Side-chain swaps in a nanobody directed at a bacterial SH3b domain-containing protein

The target was an SH3b domain-containing protein from Pseudomonadota, and the sequence used may represent only one domain of it.

Target sequence: MKRLATALMLLGASQSSLAFDFVSVAEPAILYDANSLKAKKLFVATRYLPLEEVVDLANWVKVRDSSGKLYWIEKRNLSNKRYVMVTVPLAVVRSDPTENSQVVFKAAQQLGLEWLANTGTGWIKVRHADGSVGYLKSTDVWGD

Starting nanobody (VHH, 112 residues): EVQLVESGGGLVQAGGSLRLSCVASGIDFDDSFMAWYRQPPGNERDWVATIFDEQTYYADSVKGRFTVSRDNAKNTLYLQMNSLEPEDTATYYCWDYFNDIWGQGTLVTVSS

A model of the two together, with the target as the first chain:
């Protein structure tokens, strides 16, 4: 924007740095305590697990999980296709981004849902693996 | 030399079963992190199943029908495929995560 052109060179509205974008795990992969194959293997991340990028290197990404813990993962195991993970015991997915719309399906805790859009109203649009599409509250998931 | 060799592919009717094998050499098989992928004709390679230690993971499209397992004494990874569907037609590859090594693949054709 021209009023900030001399102070800040931000291209595109609200563009975040790649270090803080969300990615997902493409296939099951190891989370490490350092960016080396010889580092300690901490956990297996499951397919579709949403992770927040913190540091982006040539072959490694430092990522943050929903609890705020940091790990290293090989970049080859990440996808830019976004998913969210249900954080409440049962999330209700609805036909429209309102509390009084019809229920499409319910999602149990830790279920991964494909992220389609943020409505800007506290609701996000998601897709279940079976193809069902609906809206749920952004406060019911992590990775938005 | 690290080498993975798949076998057990073939032609099978829908509803049938096959067991694929992947014999590994030159790796520490006991501590391996291994997976099966498949590439349908004209499509990209897609993840099928993963095994690490006693933990197994499956793509949604194969859950309940396919079972990944291994025999450490034989350095062999298996994929038991049951209730096969025409959509399971693909070349199946085994993959060693730590070495980033693929086998040559074995073709599975499921006829209707």
């Amino acid at each position: 924007m021209k009023r900030l052109a001399t102070a800040l060179m931000l291209l595109g509205a609200s563009q975040s740095s790649l270090a803080f974008d969300f990615v997902s795990v493409a296939e099951p992969a190891i989370l490490y305590d350092a960016n080396s194959l010889k580092a300690k293997k901490l956990f297996v991340a499951t397919r579709y697990l949403p992770l927040e990028e913190v540091v982006d290197l040539a072959n490694w990404v430092k990522v943050r999980d929903s609890s705020g813990k940091l790990y290293w993962i090989e970049k080859r195991n990440l996808s830019n296709k976004r998913y969210v993970m249900v954080t409440v015991p049962l999330a209700v997915v609805r036909s429209d981004p309102t509390e009084n719309s019809q229920v499409v399906f319910k999602a149990a805790q830790q279920l991964g849902l494909e992220w389609l859009a943020n409505t800007g109203t506290g609701w996000i649009k998601v897709r279940h693996a079976d193809g069902s599409v609906g809206y749920l509250k952004s406060t019911d998931v992590w990775g938005d | 030399e690290v080498q993975l060799v798949e076998s057990g592919g073939g032609l099978v009717q829908a509803g049938g079963s096959l067991r694929l094998s992947c014999v590994a050499s030159g790796i520490d098989f006991d501590d391996s992190f291994m997976a099966w992928y498949r590439q349908p004709p004209g499509n990209e390679r897609d993840w099928v199943a993963t095994i690490f230690d006693e933990q197994t993971y499956y793509a949604d499209s194969v859950k309940g029908r396919f079972t990944v397992s291994r025999d450490n004494a034989k350095n062999t990874l298996y994929l038991q495929m049951n209730s096969l569907e025409p959509e399971d037609t693909a070349t199946y590859y085994c993959w060693d995560y730590f070495n980033d090594i693929w086998g040559q693949g074995t073709l599975v054709t499921v006829s209707s």

Numbering is sequential along each chain and follows no antibody scheme. The site on the target comprised strand residues Ala29, Ile30, Tyr32, Leu42, Phe43, Val44 and Glu74, loop residues Glu27, Pro28, Lys41, Thr46 and Arg47, and helical residues Arg76 and Asn77. All structures and outcomes described here came from computational prediction, and none was measured in a laboratory.

The starting nanobody met this site with all three CDR loops and part of its framework, where Tyr37 lay against the target's Glu27, Asp46 formed a salt bridge with Arg47, and Trp47 touched Glu27, Pro28 and Arg47. Each variant was made from, and compared with, the best design at that point, called the template.

Variant 1. Y97N replaced the binder's Tyr97, in CDR3, which rested on the target's Ala29 and hydrogen-bonded to Asn77 and, through its own backbone, to Arg76. The variant was predicted to bind more weakly than the starting design. No reliable pose was obtained, so its contacts are unknown. Asparagine can form hydrogen bonds, but it probably lacked the reach and surface of the tyrosine.

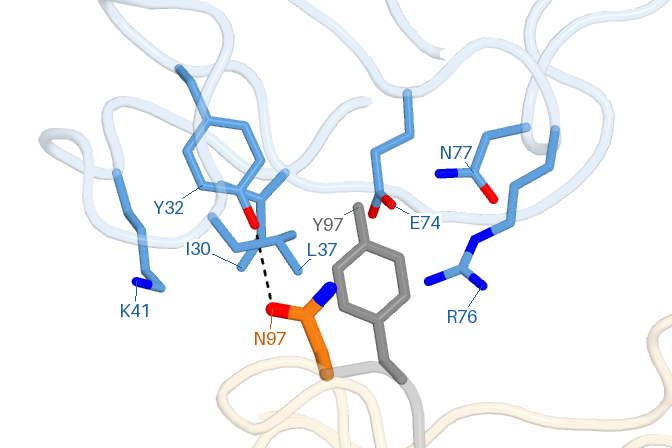
The Y97N swap near target residues Ile30, Glu74, Arg76 and Asn77, with the old side chain in gray, the new one in orange and the target's residues in blue. In every panel, a dashed line is a polar contact in that particular model; the description keeps to bonds found in a majority of the models.

Variant 2. F98G removed the side chain of the neighboring CDR3 residue, Phe98, which lay against the target's Ile30 and Lys41. This swap was expected to reduce affinity, and the nanobody could not be placed with confidence. Glycine offers nothing to cover a hydrophobic residue such as Ile30, and it may also have loosened the loop.

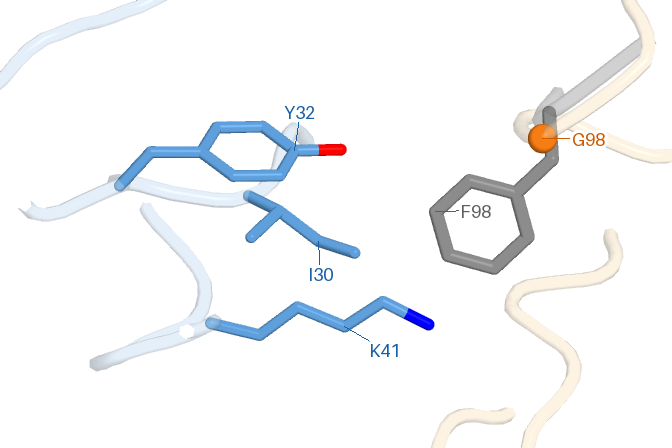
The F98G swap beside target residues Ile30, Tyr32 and Lys41.

Variant 3. F98K exchanged the same ring, with its contacts to Ile30 and Lys41, for a long, positively charged chain. Weaker binding was predicted, again without a dependable pose. Repulsion from the target's Lys41 may have contributed, but the simplest reading of both swaps here was that the phenylalanine's nonpolar surface was missed.

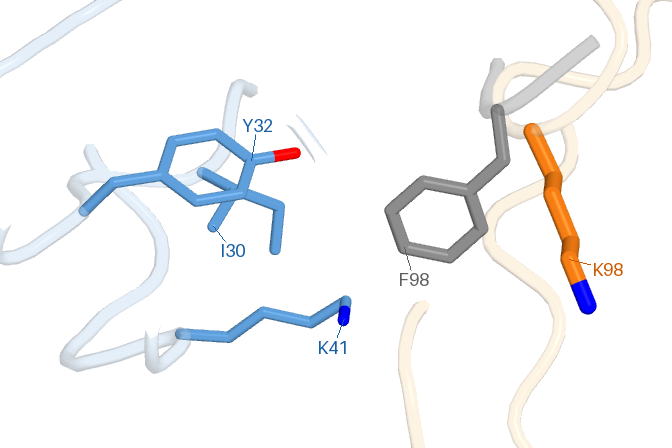
The F98K variant laid onto the template's pose, with target residues Ile30, Tyr32 and Lys41.

Variant 4. Y97F removed only the hydroxyl from the binder's Tyr97, the residue that touched Ala29 and bonded to Arg76 and Asn77. The variant was predicted to bind more weakly, and its position on the target was uncertain. Since the ring was preserved, the result pointed to the hydroxyl, the likely partner of Asn77.

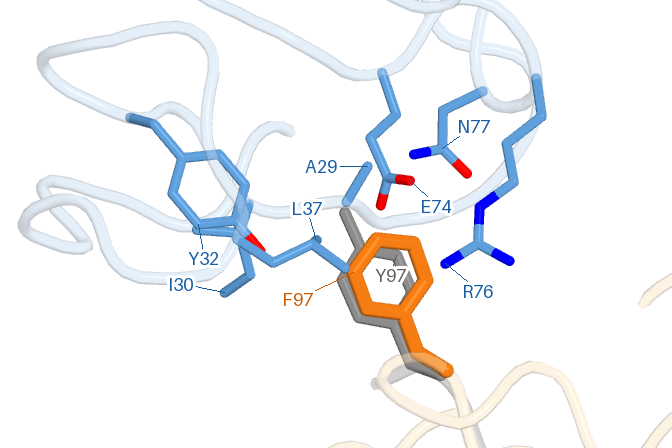
The Y97F variant laid onto the template's pose, with target residues including Ala29, Arg76 and Asn77.

Variant 5. Y97W put a larger aromatic group into the same place among the target's Ala29, Arg76 and Asn77. Affinity was expected to fall, and no trustworthy complex emerged. Tryptophan carries a hydrogen-bond donor, but on the side of a wider ring system, so it probably could not stand in for a hydroxyl at the tip.

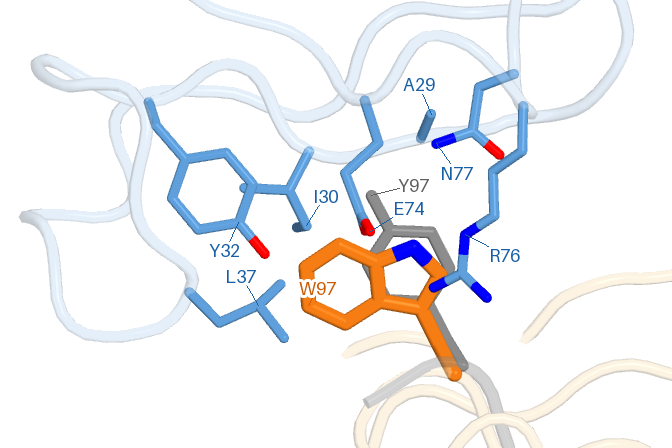
The Y97W variant laid onto the template's pose, with target residues including Ala29, Arg76 and Asn77.

Variant 6. D100G removed the side chain of the binder's Asp100, in CDR3, which formed a salt bridge with the target's Arg76. The prediction was for weaker binding, with no settled pose. Glycine presumably left Arg76 without a side chain to engage at this position, and added flexibility may have compounded the loss.

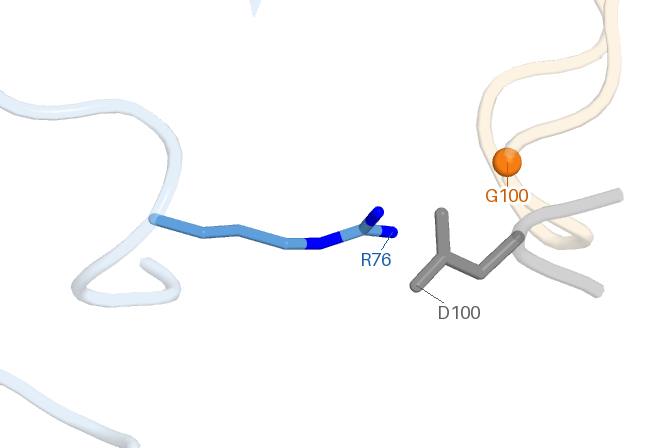
The D100G swap opposite target residue Arg76.

Variant 7. F52W enlarged the binder's Phe52, a CDR2 residue that sat against the target's Ile30 and Val44. This variant was predicted to bind more tightly and became the template. Trp52 kept both contacts and also reached Lys41, Leu42 and Phe43, so the broader ring probably helped by covering more of this largely nonpolar stretch. Elsewhere, the binder's Thr50 drew back from Pro28 and Tyr97 shifted its contacts.

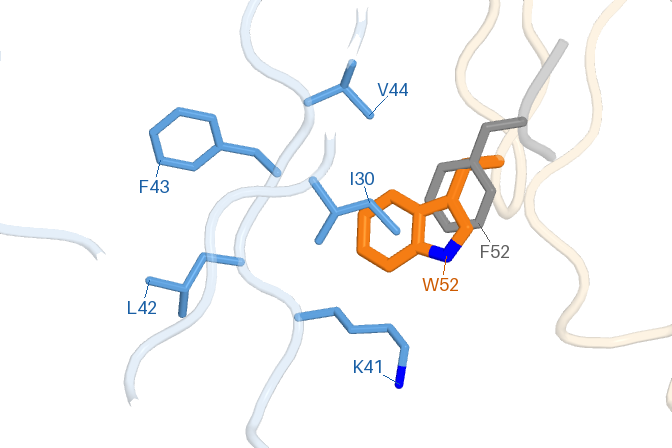
The F52W swap against target residues Ile30, Lys41, Leu42, Phe43 and Val44.

Variant 8. Y97N was made on the F52W template, in which Tyr97 hydrogen-bonded to the target's Glu74 and Asn77 and met Arg76 through both packing and a backbone hydrogen bond. The swap was expected to reduce affinity. The pose was unresolved, but the shorter side chain seemed unlikely to span the distance to the tyrosine's polar partners.

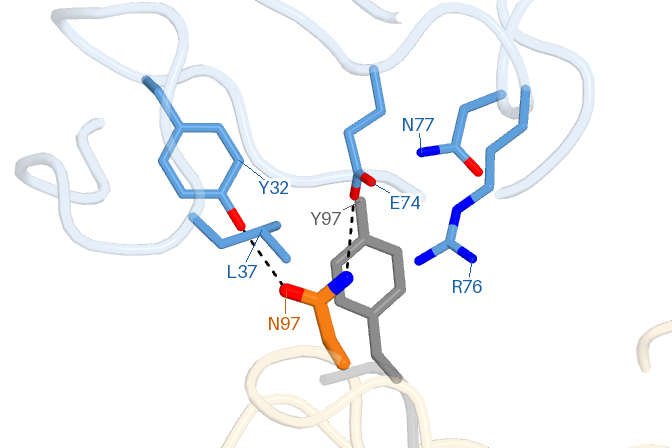
The Y97N swap near target residues Glu74, Arg76 and Asn77.

Variant 9. Y57H altered the binder's Tyr57, in CDR2, whose side chain lay over the target's Val44 and Thr46. The resulting nanobody was predicted to bind more weakly than the template and had no reliable placement. Histidine is smaller and more polar, and it may have been a poorer cover for the methyl groups of these two residues.

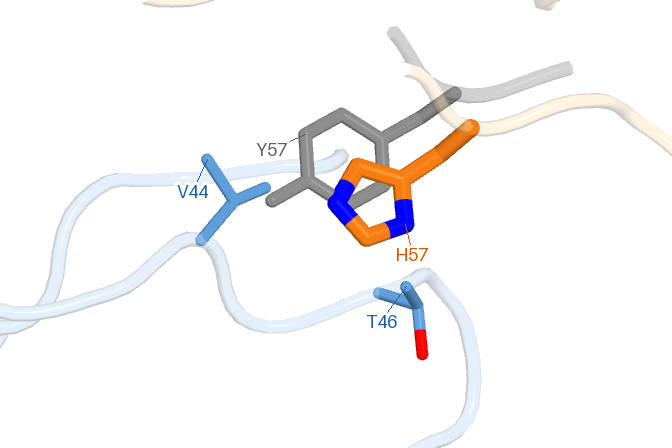
The Y57H swap beside target residues Val44 and Thr46.

Variant 10. T50N changed the binder's Thr50, a CDR2 residue that only grazed the target's Pro28 in this template. Much weaker binding was predicted, and no credible pose was found. So slight a contact did not explain so large an effect. The threonine, whose branched side chain suits a β-strand, may have been supporting the nanobody's own binding surface.

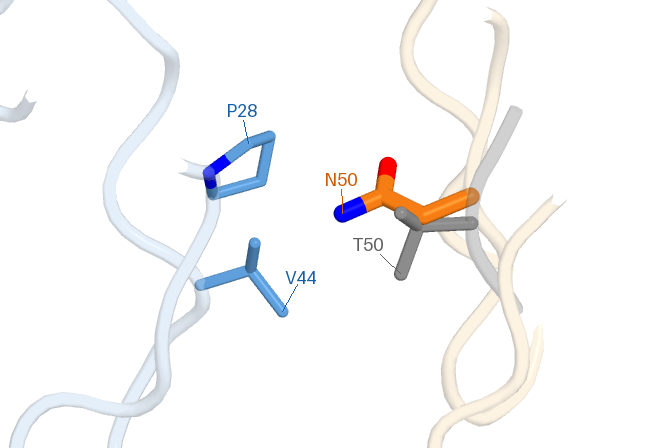
The T50N swap near target residues Pro28 and Val44.

Variant 11. Y97L placed a branched, nonpolar side chain where the binder's Tyr97 had engaged Glu74, Arg76 and Asn77. It was expected to reduce affinity sharply. The complex could not be modelled with confidence, but leucine has no side-chain donor or acceptor and was probably ill suited to these polar neighbors.

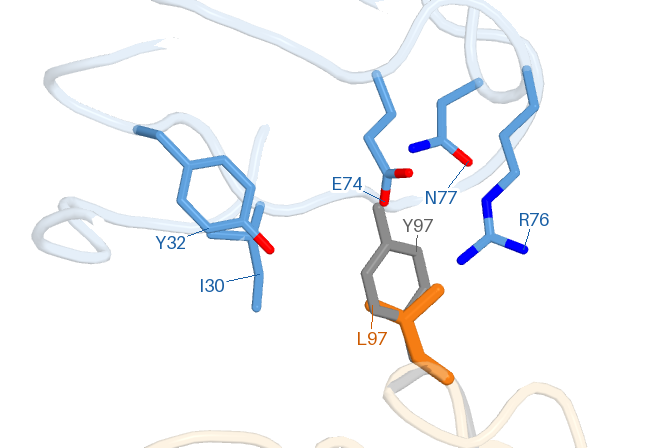
The Y97L variant laid onto the template's pose, with target residues including Glu74, Arg76 and Asn77.

Variant 12. Y97F, now on the F52W template, kept the ring of the tyrosine that lay against Arg76 and hydrogen-bonded to Glu74 and Asn77. This variant was predicted to bind far more weakly, and its pose remained undetermined. As in variant 4, the ring alone appeared to be insufficient without the hydroxyl.

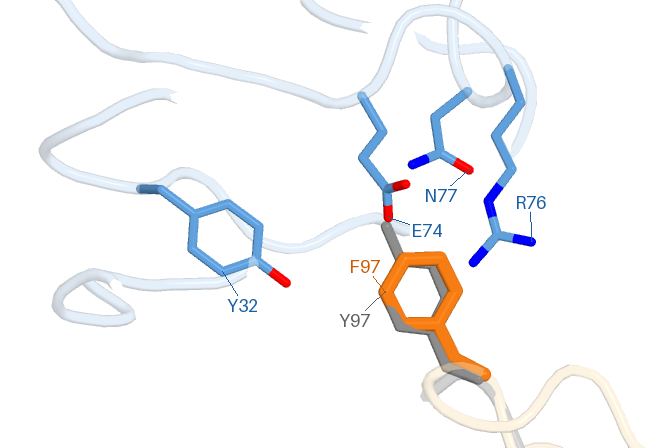
The Y97F variant laid onto the template's pose, with target residues Tyr32, Glu74, Arg76 and Asn77.

Variant 13. F33M replaced the binder's Phe33, in CDR1, which touched the target's Ala29, Ile30 and Val44 in this template. The variant was predicted to bind much more tightly, and F33M/F52W became the template. Met33 retained Ile30 and Val44 and contacted Pro28 in place of Ala29. Meanwhile the binder's Tyr97 gave up its bond to Glu74, settled against Ala29 and Ile30, and gained a hydrogen bond to the Ile30 backbone. A slender, flexible methionine may have fitted the hydrophobic surface better than a rigid ring and left room for the tyrosine to move in.

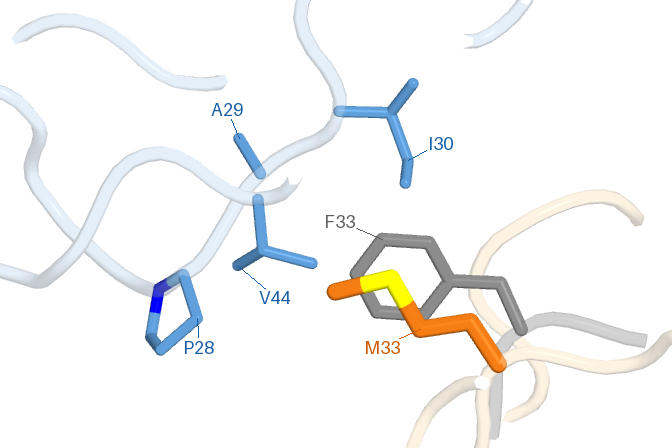
The F33M swap against target residues Pro28, Ala29, Ile30 and Val44.

Variant 14. Y97N was applied to the F33M/F52W template, where Tyr97 touched Ala29 and Ile30 and had hydrogen bonds to the Ile30 backbone, to Asn77 and, from its own backbone, to Arg76. A large reduction in affinity was expected, and no dependable pose resulted. Asparagine was probably too small to reproduce either the nonpolar contact or the bond to Ile30.

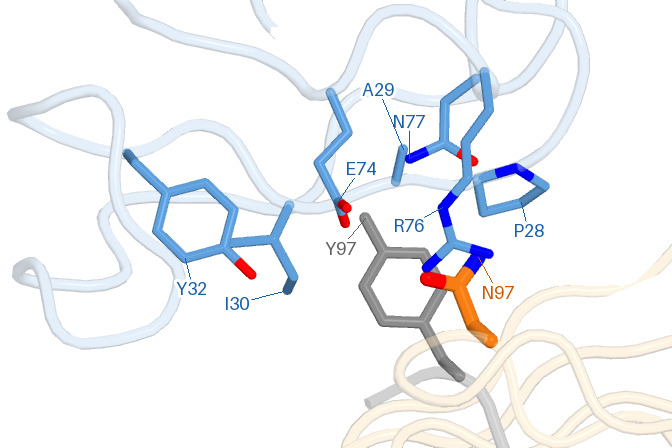
The Y97N swap among target residues including Ala29, Ile30, Arg76 and Asn77.

Variant 15. Y97F took the hydroxyl from the same tyrosine, with its bonds to the target's Ile30 backbone and Asn77. Binding was predicted to be far weaker, with the placement again uncertain. Phenylalanine could in principle still cover Ala29 and Ile30, so the loss of side-chain hydrogen bonding was the likeliest cause.

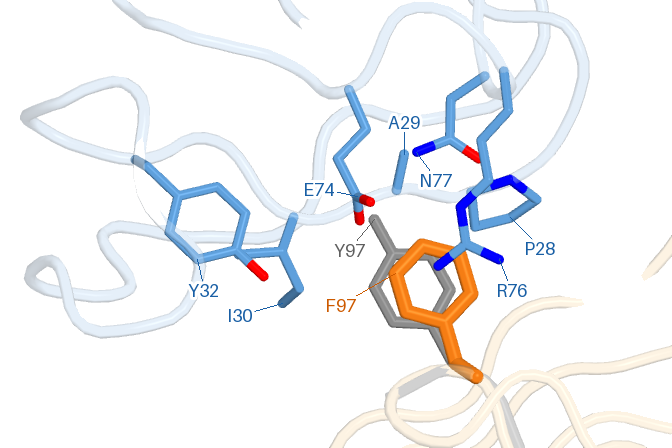
The Y97F variant laid onto the template's pose, with target residues including Ala29, Ile30, Arg76 and Asn77.

Variant 16. D100W substituted a large aromatic residue for the binder's Asp100, which was still in a salt bridge with the target's Arg76. The swap was expected to enhance affinity, and F33M/F52W/D100W became the template. Trp100 lay against Arg76, the binder's Met33 added a contact with Ala29, and Tyr97 lost its backbone bond to Arg76. An indole ring can pair with arginine through stacking and cation–π attraction, which may have outweighed an exposed salt bridge. Together with D100G, this suggested that the position needed a side chain able to engage Arg76, though not necessarily a charged one.

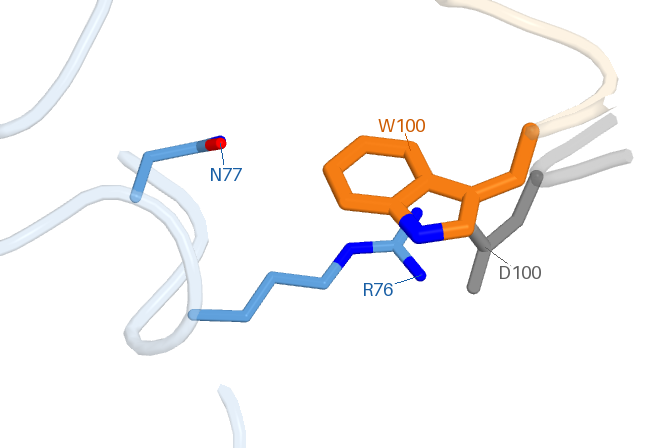
The D100W swap beside target residues Arg76 and Asn77.

Variant 17. Y97E introduced a carboxylate in place of the binder's Tyr97, which now touched Ala29, Ile30 and Asn77 and hydrogen-bonded to Asn77 and the Ile30 backbone. The variant was predicted to bind much more weakly and yielded no confident arrangement of the two chains. Although the target's Arg76 was close by, a charged glutamate could supply neither the ring nor the hydroxyl donor, and it may have been repelled by Glu74.

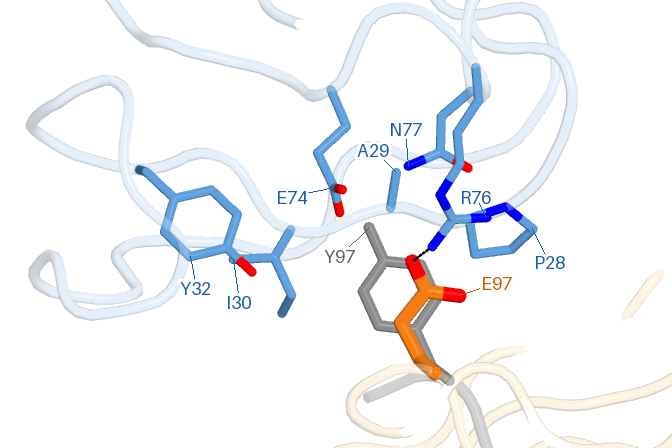
The Y97E swap among target residues including Ala29, Ile30, Glu74, Arg76 and Asn77.

The best design overall was F33M/F52W/D100W. It was predicted to bind much more tightly than the starting nanobody, and its interface was modelled with confidence.

Final sequence: EVQLVESGGGLVQAGGSLRLSCVASGIDFDDSMMAWYRQPPGNERDWVATIWDEQTYYADSVKGRFTVSRDNAKNTLYLQMNSLEPEDTATYYCWDYFNWIWGQGTLVTVSS

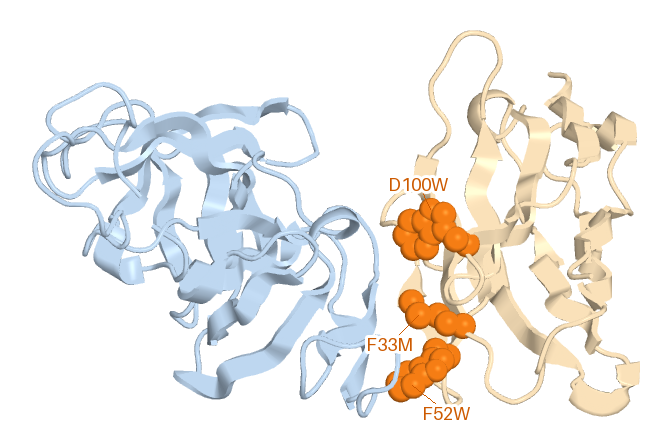
The whole final complex, with the target in pale blue, the binder in pale orange and the side chains changed by F33M/F52W/D100W as orange spheres.

The predictions favored a binder that covered the target's hydrophobic patch at Pro28, Ala29, Ile30 and Val44 with well-fitted side chains: a flexible methionine at binder position 33, a broad tryptophan at 52 that extended to Lys41 and Phe43, and the original Tyr57 and Phe98. At position 97 they favored tyrosine over every alternative tried, apparently because it combined a ring against Ala29 and Ile30 with a hydroxyl able to bond to the target. Opposite Arg76, tryptophan was preferred to aspartate at position 100, and Thr50 was worth keeping despite its modest contact. The binder's framework residues Tyr37, Asp46 and Trp47 engaged Glu27, Pro28 and Arg47 in the final model but were never varied. The swaps to avoid, by these predictions, were any replacement of Tyr97, glycine at 98 or 100, lysine at 98, histidine at 57 and asparagine at 50.